# A minibinder against a Microbacteriaceae DUF222 protein

The surface that the binder covered on this DUF222 domain-containing protein from Microbacteriaceae was mostly helical. Leucines, a proline, an isoleucine and a tryptophan gave it nonpolar patches, with several arginines among and around them. Every structure and outcome here reflects how a computational model saw the interface, and none was measured in a laboratory.

Target sequence: MDDAGGTAGGDACEQLARVAERLAERTDEPHRFLRGLAWNCAGIRLDPRGLLDLARGGRNRFRGGGFRSEFDDGTTGQVRHFTGIAVAPVLIGESATRWAMRTVLRDPETSADHRLSIAALEFSAALREARIHPADAGAWIREHLATRAR

Starting binder, 87 residues: GPREKLREFVEKVEAMLEALAEARGVSVEELFDKYEETDTFGAESFLEVLVRLYRRTGSPLVRELLEELMEEDPNYRRIVERVLASM

Here is the predicted structure of the unmutated complex.
């Protein structure tokens, strides 16, 4: 990943992985990790105002790039979308998160956003259930979300 | 549609947060800083906010949301019932 930093605005998936690595240096607690990720990557607050942030889609702090084609519909909001769905089970519970995906977002099952939401739920559950640790999150992101250009 | 209903809900949540902060004698900022610092906001706190919002406003939208969530997960029903019993 020699020069991803030189065009950091162009590889948002790598930026996401790097934020995850920095956060893992500060905490190994999965709930704190997921909250920190969503705050740093999408500006999703940890209190009831986070519901407003989620409804508005969060802040697009890392504009697209670097995601596999199945998660890339030509828009630039993948980091925002991923981290918002990944933290939602912590904020409102997994059942309410799945409910909101079905009834509010209503992304078609064949869409890039839906596939990204499913990946986010898998990431979130893996952390919350200790199947991966925060220290593994960066590698998970690169393995599951990043384009395979290398 | 469902997106408009969520937006209406979100606007009501903001008003309820201001009322909650006032009732606790703090600013809204202080209220949120405490949740952020203590890492205590989660599903139970979320449901408590919804229940209190419903009791304050009578909103049919919030009632419908609570009913749908309670049907989705029995743990949500238990939490809602516990919150109501404490009021």

In each round a script mutated the best design so far, called the parent. Mutations always refer to the binder, and target residues are identified as such.

## Helical contacts and the adjoining loop

Round 1 combined V13→I and L17→I in helix 1, and the pair was expected to help. V13 had made no consistent contact, whereas the longer isoleucine reached target L51 and L52. Position 17 stayed against target P48 and added R49. Nearby, binder P2 met target W99, binder F9 met target L51, and binder R3 hydrogen-bonded to the backbone of target V104. Fuller coverage of the leucine patch was a plausible cause, though neither mutation was tested alone. Both were carried forward.

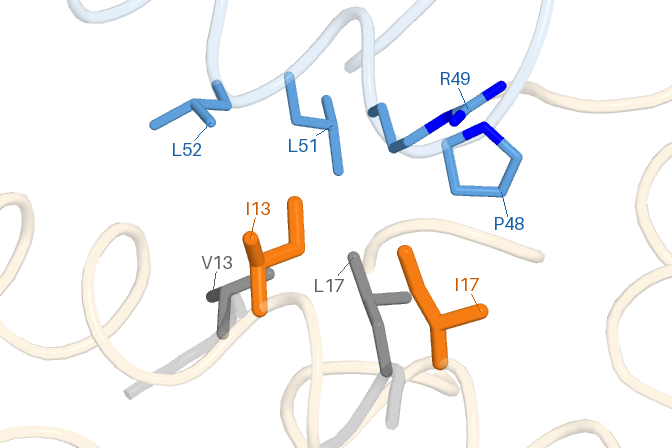
V13→I and L17→I, with old side chains in gray, new ones in orange, and target P48, R49, L51 and L52 in blue. In every panel, a dashed line is a polar contact in that particular model; the discussion ignores those that don't recur across predictions.

In round 2, D39→E and P74→E together were expected to hurt. D39, in the loop after helix 2, had formed a salt bridge with target R35 and a hydrogen bond to the backbone of target R32, while sitting near the like charge of target E29. P74, in helix 5, had no lasting contact. The variant could not be placed reliably on the target, so the cost might have come from the longer acid, the loss of a rigid proline, or both.

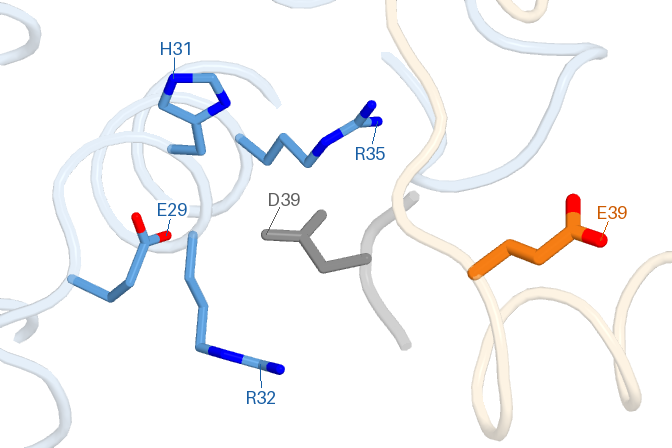
D39→E near target E29, R32 and R35, with the variant laid onto the parent's pose.

Round 3 tried F46→V in helix 3, which was expected to hurt badly. The phenylalanine had rested against target L51 and I92, bridging two nonpolar stretches. With valine, no dependable binding arrangement emerged. Valine is also hydrophobic, but it was probably too short to fill the space left by the ring.

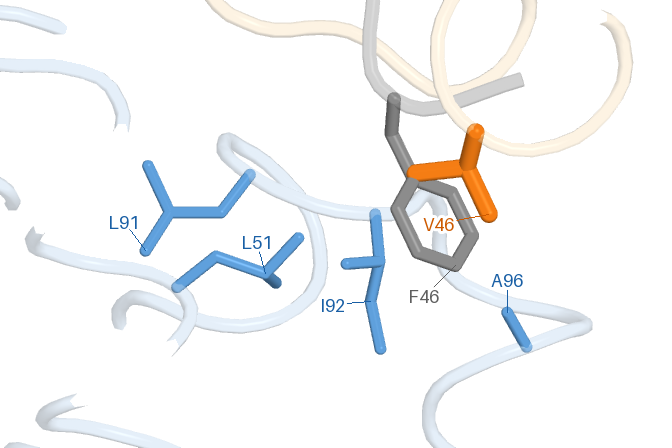
F46→V beside target L51, L91, I92 and A96.

The helix 4 mutation of round 4, E68→Q, was expected to hurt. Glutamine preserved the hydrogen bond to target W99, so that contact did not explain the result. The losses appeared in helix 1, where binder P2 left target W99 and T103, and binder R3 lost its bond to target V104. The negative charge may have mattered on this arginine-rich surface.

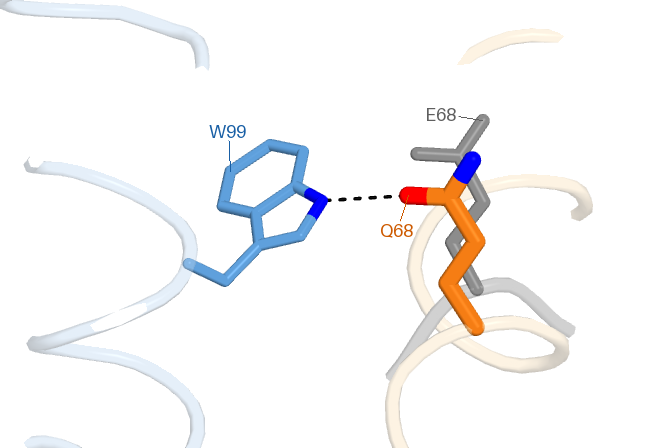
E68→Q next to target W99.

## Helix 2 and the loop facing target R35

Round 5 made two loop mutations, D39→N and F41→L, and these were expected to hurt. Asparagine removed the charge that had paired with target R35. Leucine replaced a ring that had lain against target P48 and L51, on a residue whose backbone also hydrogen-bonded to target R35. The resulting complex was too uncertain to show which change mattered.

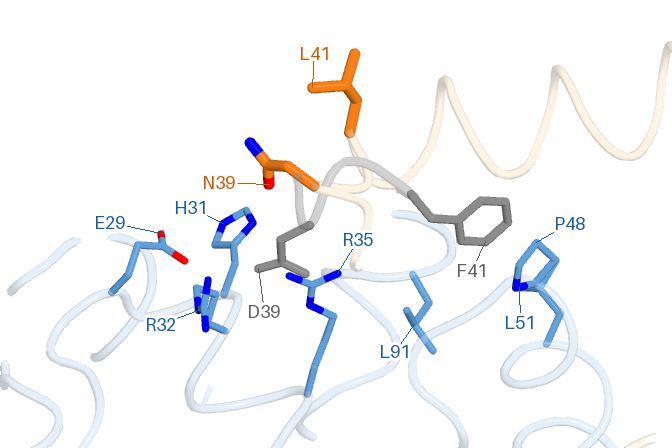
D39→N and F41→L among target R32, R35, P48 and L51.

E36→R in helix 2 and D39→L in the loop followed in round 6, and the combination was expected to help. E36 had only grazed target R32 and L46. Arginine lay against that leucine and formed a salt bridge with target D47, despite the like charge of target R49 nearby. L39 gave up the aspartate's polar contacts and rested on target R32 and R35, and the repulsion from target E29 disappeared. Arginine has a nonpolar stem below its charged tip, which may explain why leucine fitted there. The credit could not be divided, and both mutations entered the parent.

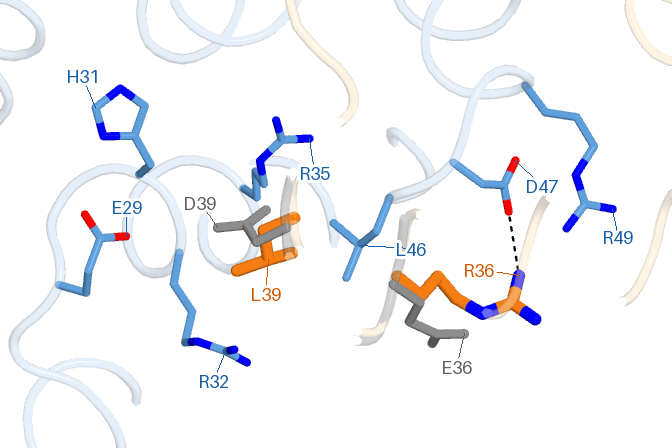
E36→R and D39→L with target E29, R32, R35, L46, D47 and R49.

Round 7 paired F32→N with R36→I, both in helix 2, and was expected to hurt severely. F32 had covered target D47, P48 and R49, while R36 had supplied the salt bridge to that aspartate. The variant had no trustworthy position on the target. Losing a broad ring and a charge pair at once probably weakened the hold on this segment.

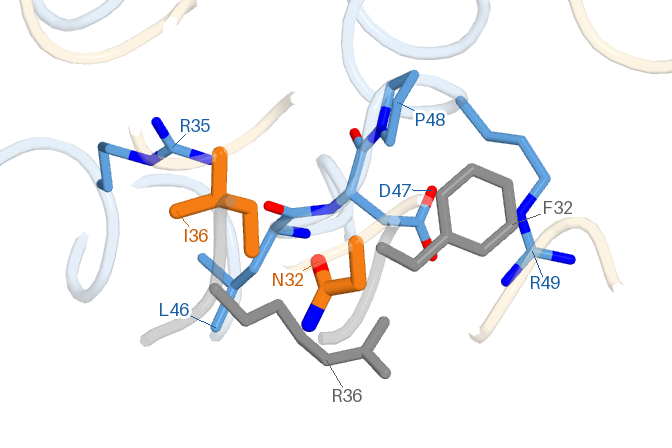
F32→N and R36→I facing target L46, D47, P48 and R49.

On its own in round 8, F41→L was expected to hurt a great deal. Leucine touched target L91 instead of P48 and L51, and the backbone hydrogen bond to target R35 was gone. Binder I17 also lost target P48, and binder R36 lost target L46 and D47. New helix 1 contacts with target A55 and V104 did not compensate. The phenylalanine therefore seemed to position its neighbours as well as make contacts itself.

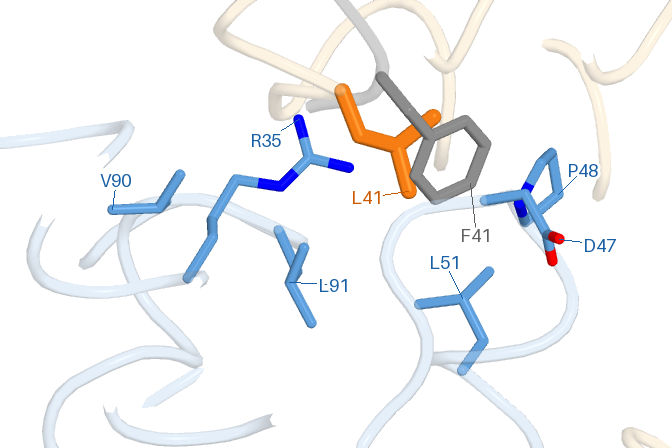
F41→L amid target R35, P48, L51 and L91.

Round 9 brought T40→S in the loop, which was expected to make little difference. Both residues only skimmed target R35, suggesting that threonine's methyl group contributed little. Binder A43 gained a contact with target I92, but the parent was retained.

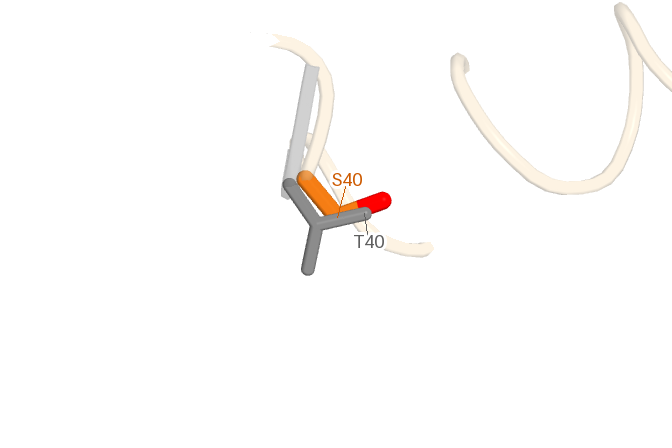
T40→S, with no target residue near enough to be drawn.

Round 10 joined G42→S in the loop to E68→K in helix 4, a pairing expected to hurt greatly. G42 had lain at the fringe of target R35, V90 and L91, and E68 had both touched and hydrogen-bonded to target W99. No convincing complex was obtained. Lysine cannot accept a hydrogen bond from tryptophan, and serine restricts a loop more than glycine does, so either could have contributed.

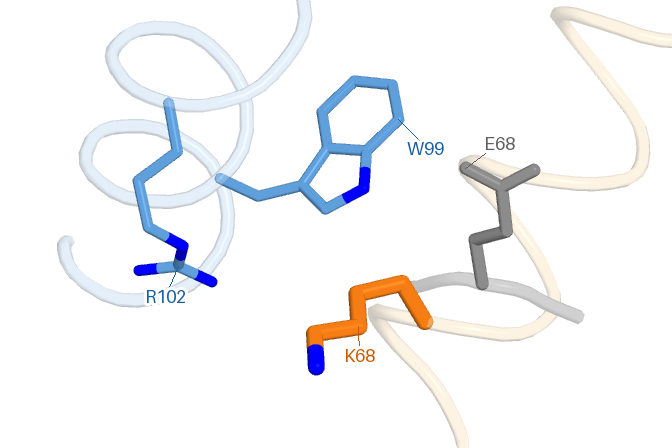
E68→K near target W99 and R102.

For F41→Y in round 11, the expectation was that it would hurt sharply. The parent's ring had sat on target P48 and L51, but the variant's placement was unresolved. Tyrosine adds only a hydroxyl, which may have lacked room or a polar partner. Together with the leucine result, this suggested a site sensitive to exact shape.

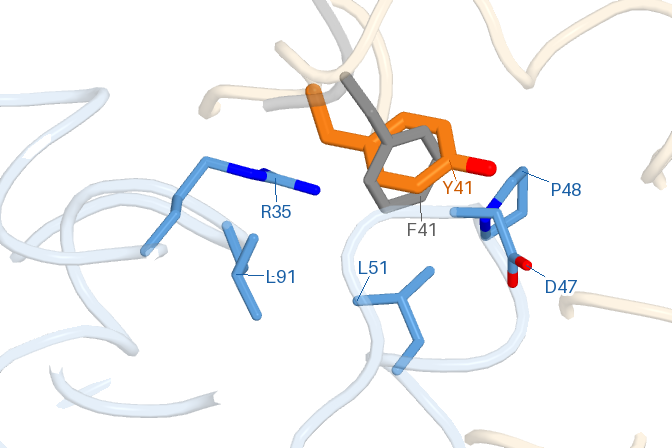
F41→Y with target R35, D47, P48 and L51.

Round 12 tested G42→H, and it was expected to hurt. Histidine stayed in marginal contact with target V90 and L91 and no longer brushed R35. The added bulk gained no firm contact, and the loop may have depended on glycine's flexibility, though the contacts alone did not settle the cause.

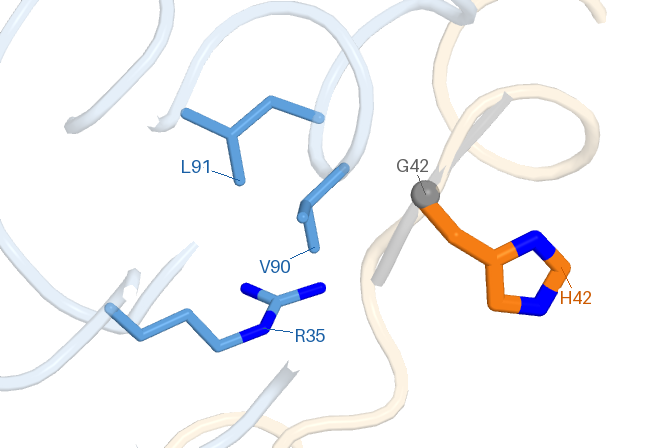
G42→H near target R35, V90 and L91.

## Around target P48 and W99

I17→Y, made in helix 1 in round 13, was expected to help. Tyrosine kept the contacts with target P48 and R49 and added a hydrogen bond to the proline's backbone. Binder L39 gained target L46 as binder R36 lost it, and binder A43 met target I92. A ring with a hydrogen-bond donor at its tip apparently suited this spot, where nonpolar surface adjoined a backbone carbonyl. This variant became the parent.

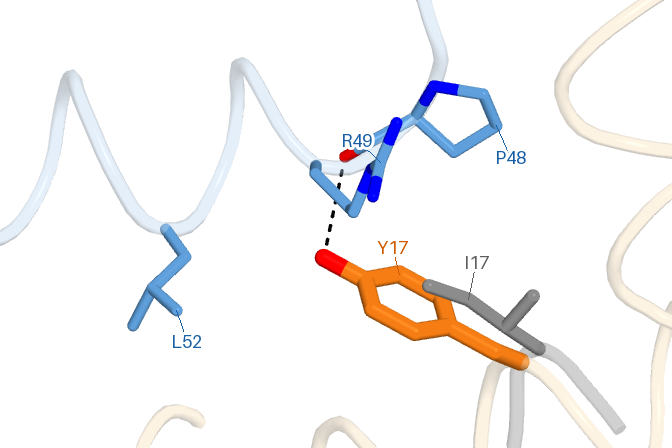
I17→Y beside target P48, R49 and L52.

Round 14 introduced R3→K near the start of helix 1 and was expected to neither help nor hurt. Arginine had hydrogen-bonded to the backbone of target V104 while lying near the positive target R106. Lysine simply leaned on that valine. The lost bond and the eased repulsion may have cancelled out, and the parent kept R3.

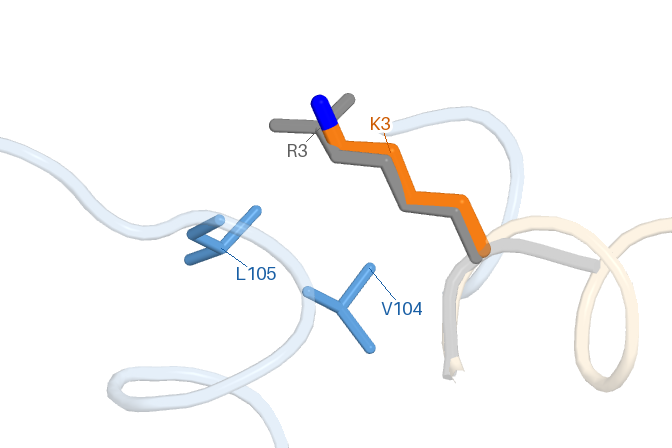
R3→K next to target V104 and L105.

Round 15 applied F41→Y to the parent carrying Y17, where it was expected to hurt heavily. The tyrosine made only glancing contact with target V90, abandoning R35, P48 and L51. Binder L39 came away from target R32 and R35, and binder Y17 from target R49. Gains elsewhere, including a backbone hydrogen bond between binder G42 and target V90, fell short. The loop appeared to have shifted instead of accommodating the hydroxyl.

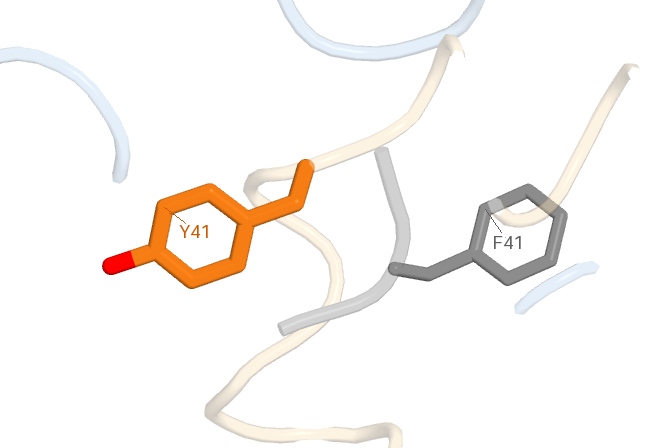
F41→Y, with the old binder laid onto the new pose and no target residue close enough to draw.

L6→F in helix 1 and E68→R in helix 4 made up round 16, and together they were expected to hurt substantially. F6 settled against target A55 and V104, which leucine had scarcely reached, and binder E14 gained a salt bridge with target R56. However, R68 lost the hydrogen bond to target W99 and hardly touched its ring. Binder L69 also lost that tryptophan, and binder A43 lost target I92. Damage around the tryptophan would fit the other results at position 68, but a cost from F6 could not be excluded.

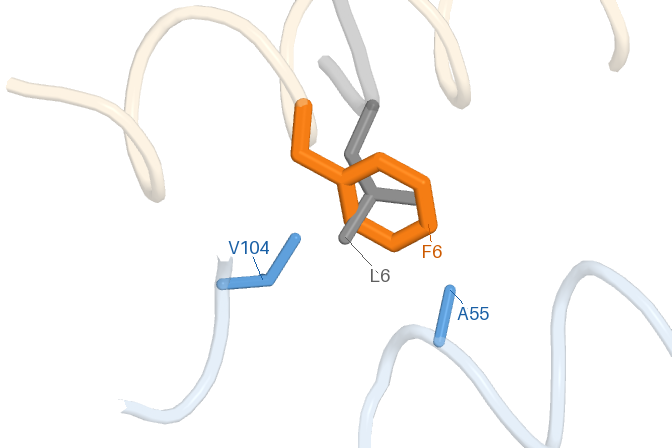
L6→F facing target A55 and V104.

In round 17, L65→I in helix 4 was expected to help. Both isomers lay against target W99, so the local contact offered little explanation. The gains were in helix 1, where binder P2 met target R106 and binder L6 engaged target A55 and V104. Branching closer to the backbone may have adjusted how the helices sat. The mutation was kept.

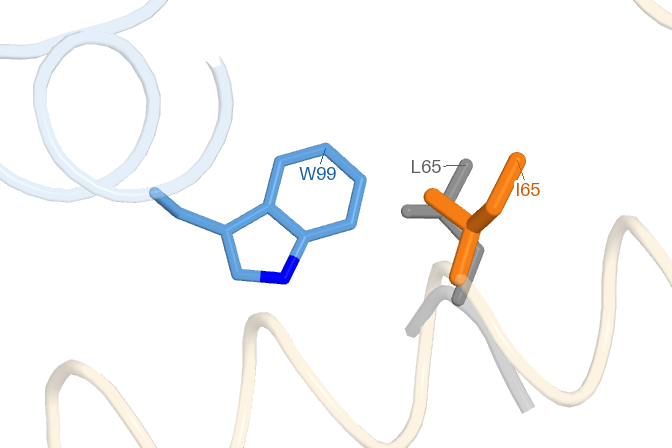
L65→I beside target W99.

Round 18 made Y35→F in helix 2, a change expected to hurt. Tyrosine had touched target D47 and P48, whereas phenylalanine reached only the proline. The hydroxyl probably extended the contact toward the aspartate, although no hydrogen bond was seen. Y35 stayed.

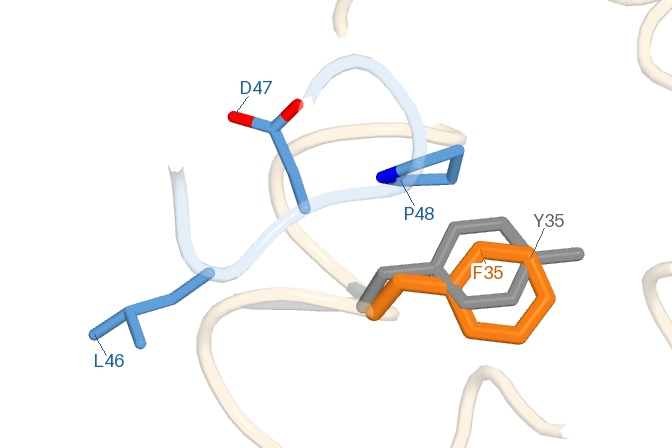
Y35→F with target L46, D47 and P48.

## The whole interface

The best design came from round 17. It carried V13→I, L17→Y, E36→R, D39→L and L65→I relative to the start, a set expected to help greatly, and its interface was predicted with confidence.

Final binder: GPREKLREFVEKIEAMYEALAEARGVSVEELFDKYRETLTFGAESFLEVLVRLYRRTGSPLVREILEELMEEDPNYRRIVERVLASM

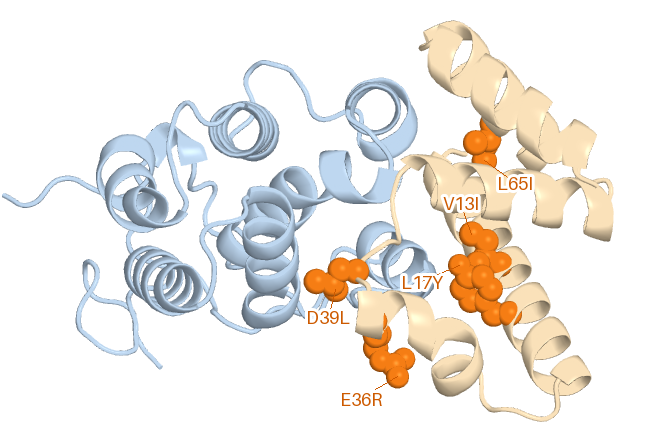
The final complex, with the target in pale blue, the binder in pale orange and side chains that differ from the start as orange spheres.

The predictions favored an aromatic, nonpolar core over target P48, L51, L52 and I92. Binder F41 and F46 had the clearest support, with F32 and I13 alongside, although those two were only changed in pairs. Tyrosine was preferred at binder position 17, where it hydrogen-bonded to the backbone of target P48, and at position 35, where it reached target D47.

Around that core, the favored design set binder R36 against target D47 and binder L39 against target R32 and R35, a benefit shown only for the two together. Target W99 was best served by the aliphatic I65 and L69 of the binder and an acidic hydrogen-bond acceptor at position 68.

Binder positions 3 and 40 tolerated conservative swaps. The predictions argued against leucine or tyrosine at 41, a small side chain such as valine at 46, histidine in place of G42, removing the hydroxyl of Y35, and neutralizing E68. Reversing that charge also looked unfavorable, though it was only tried alongside other mutations.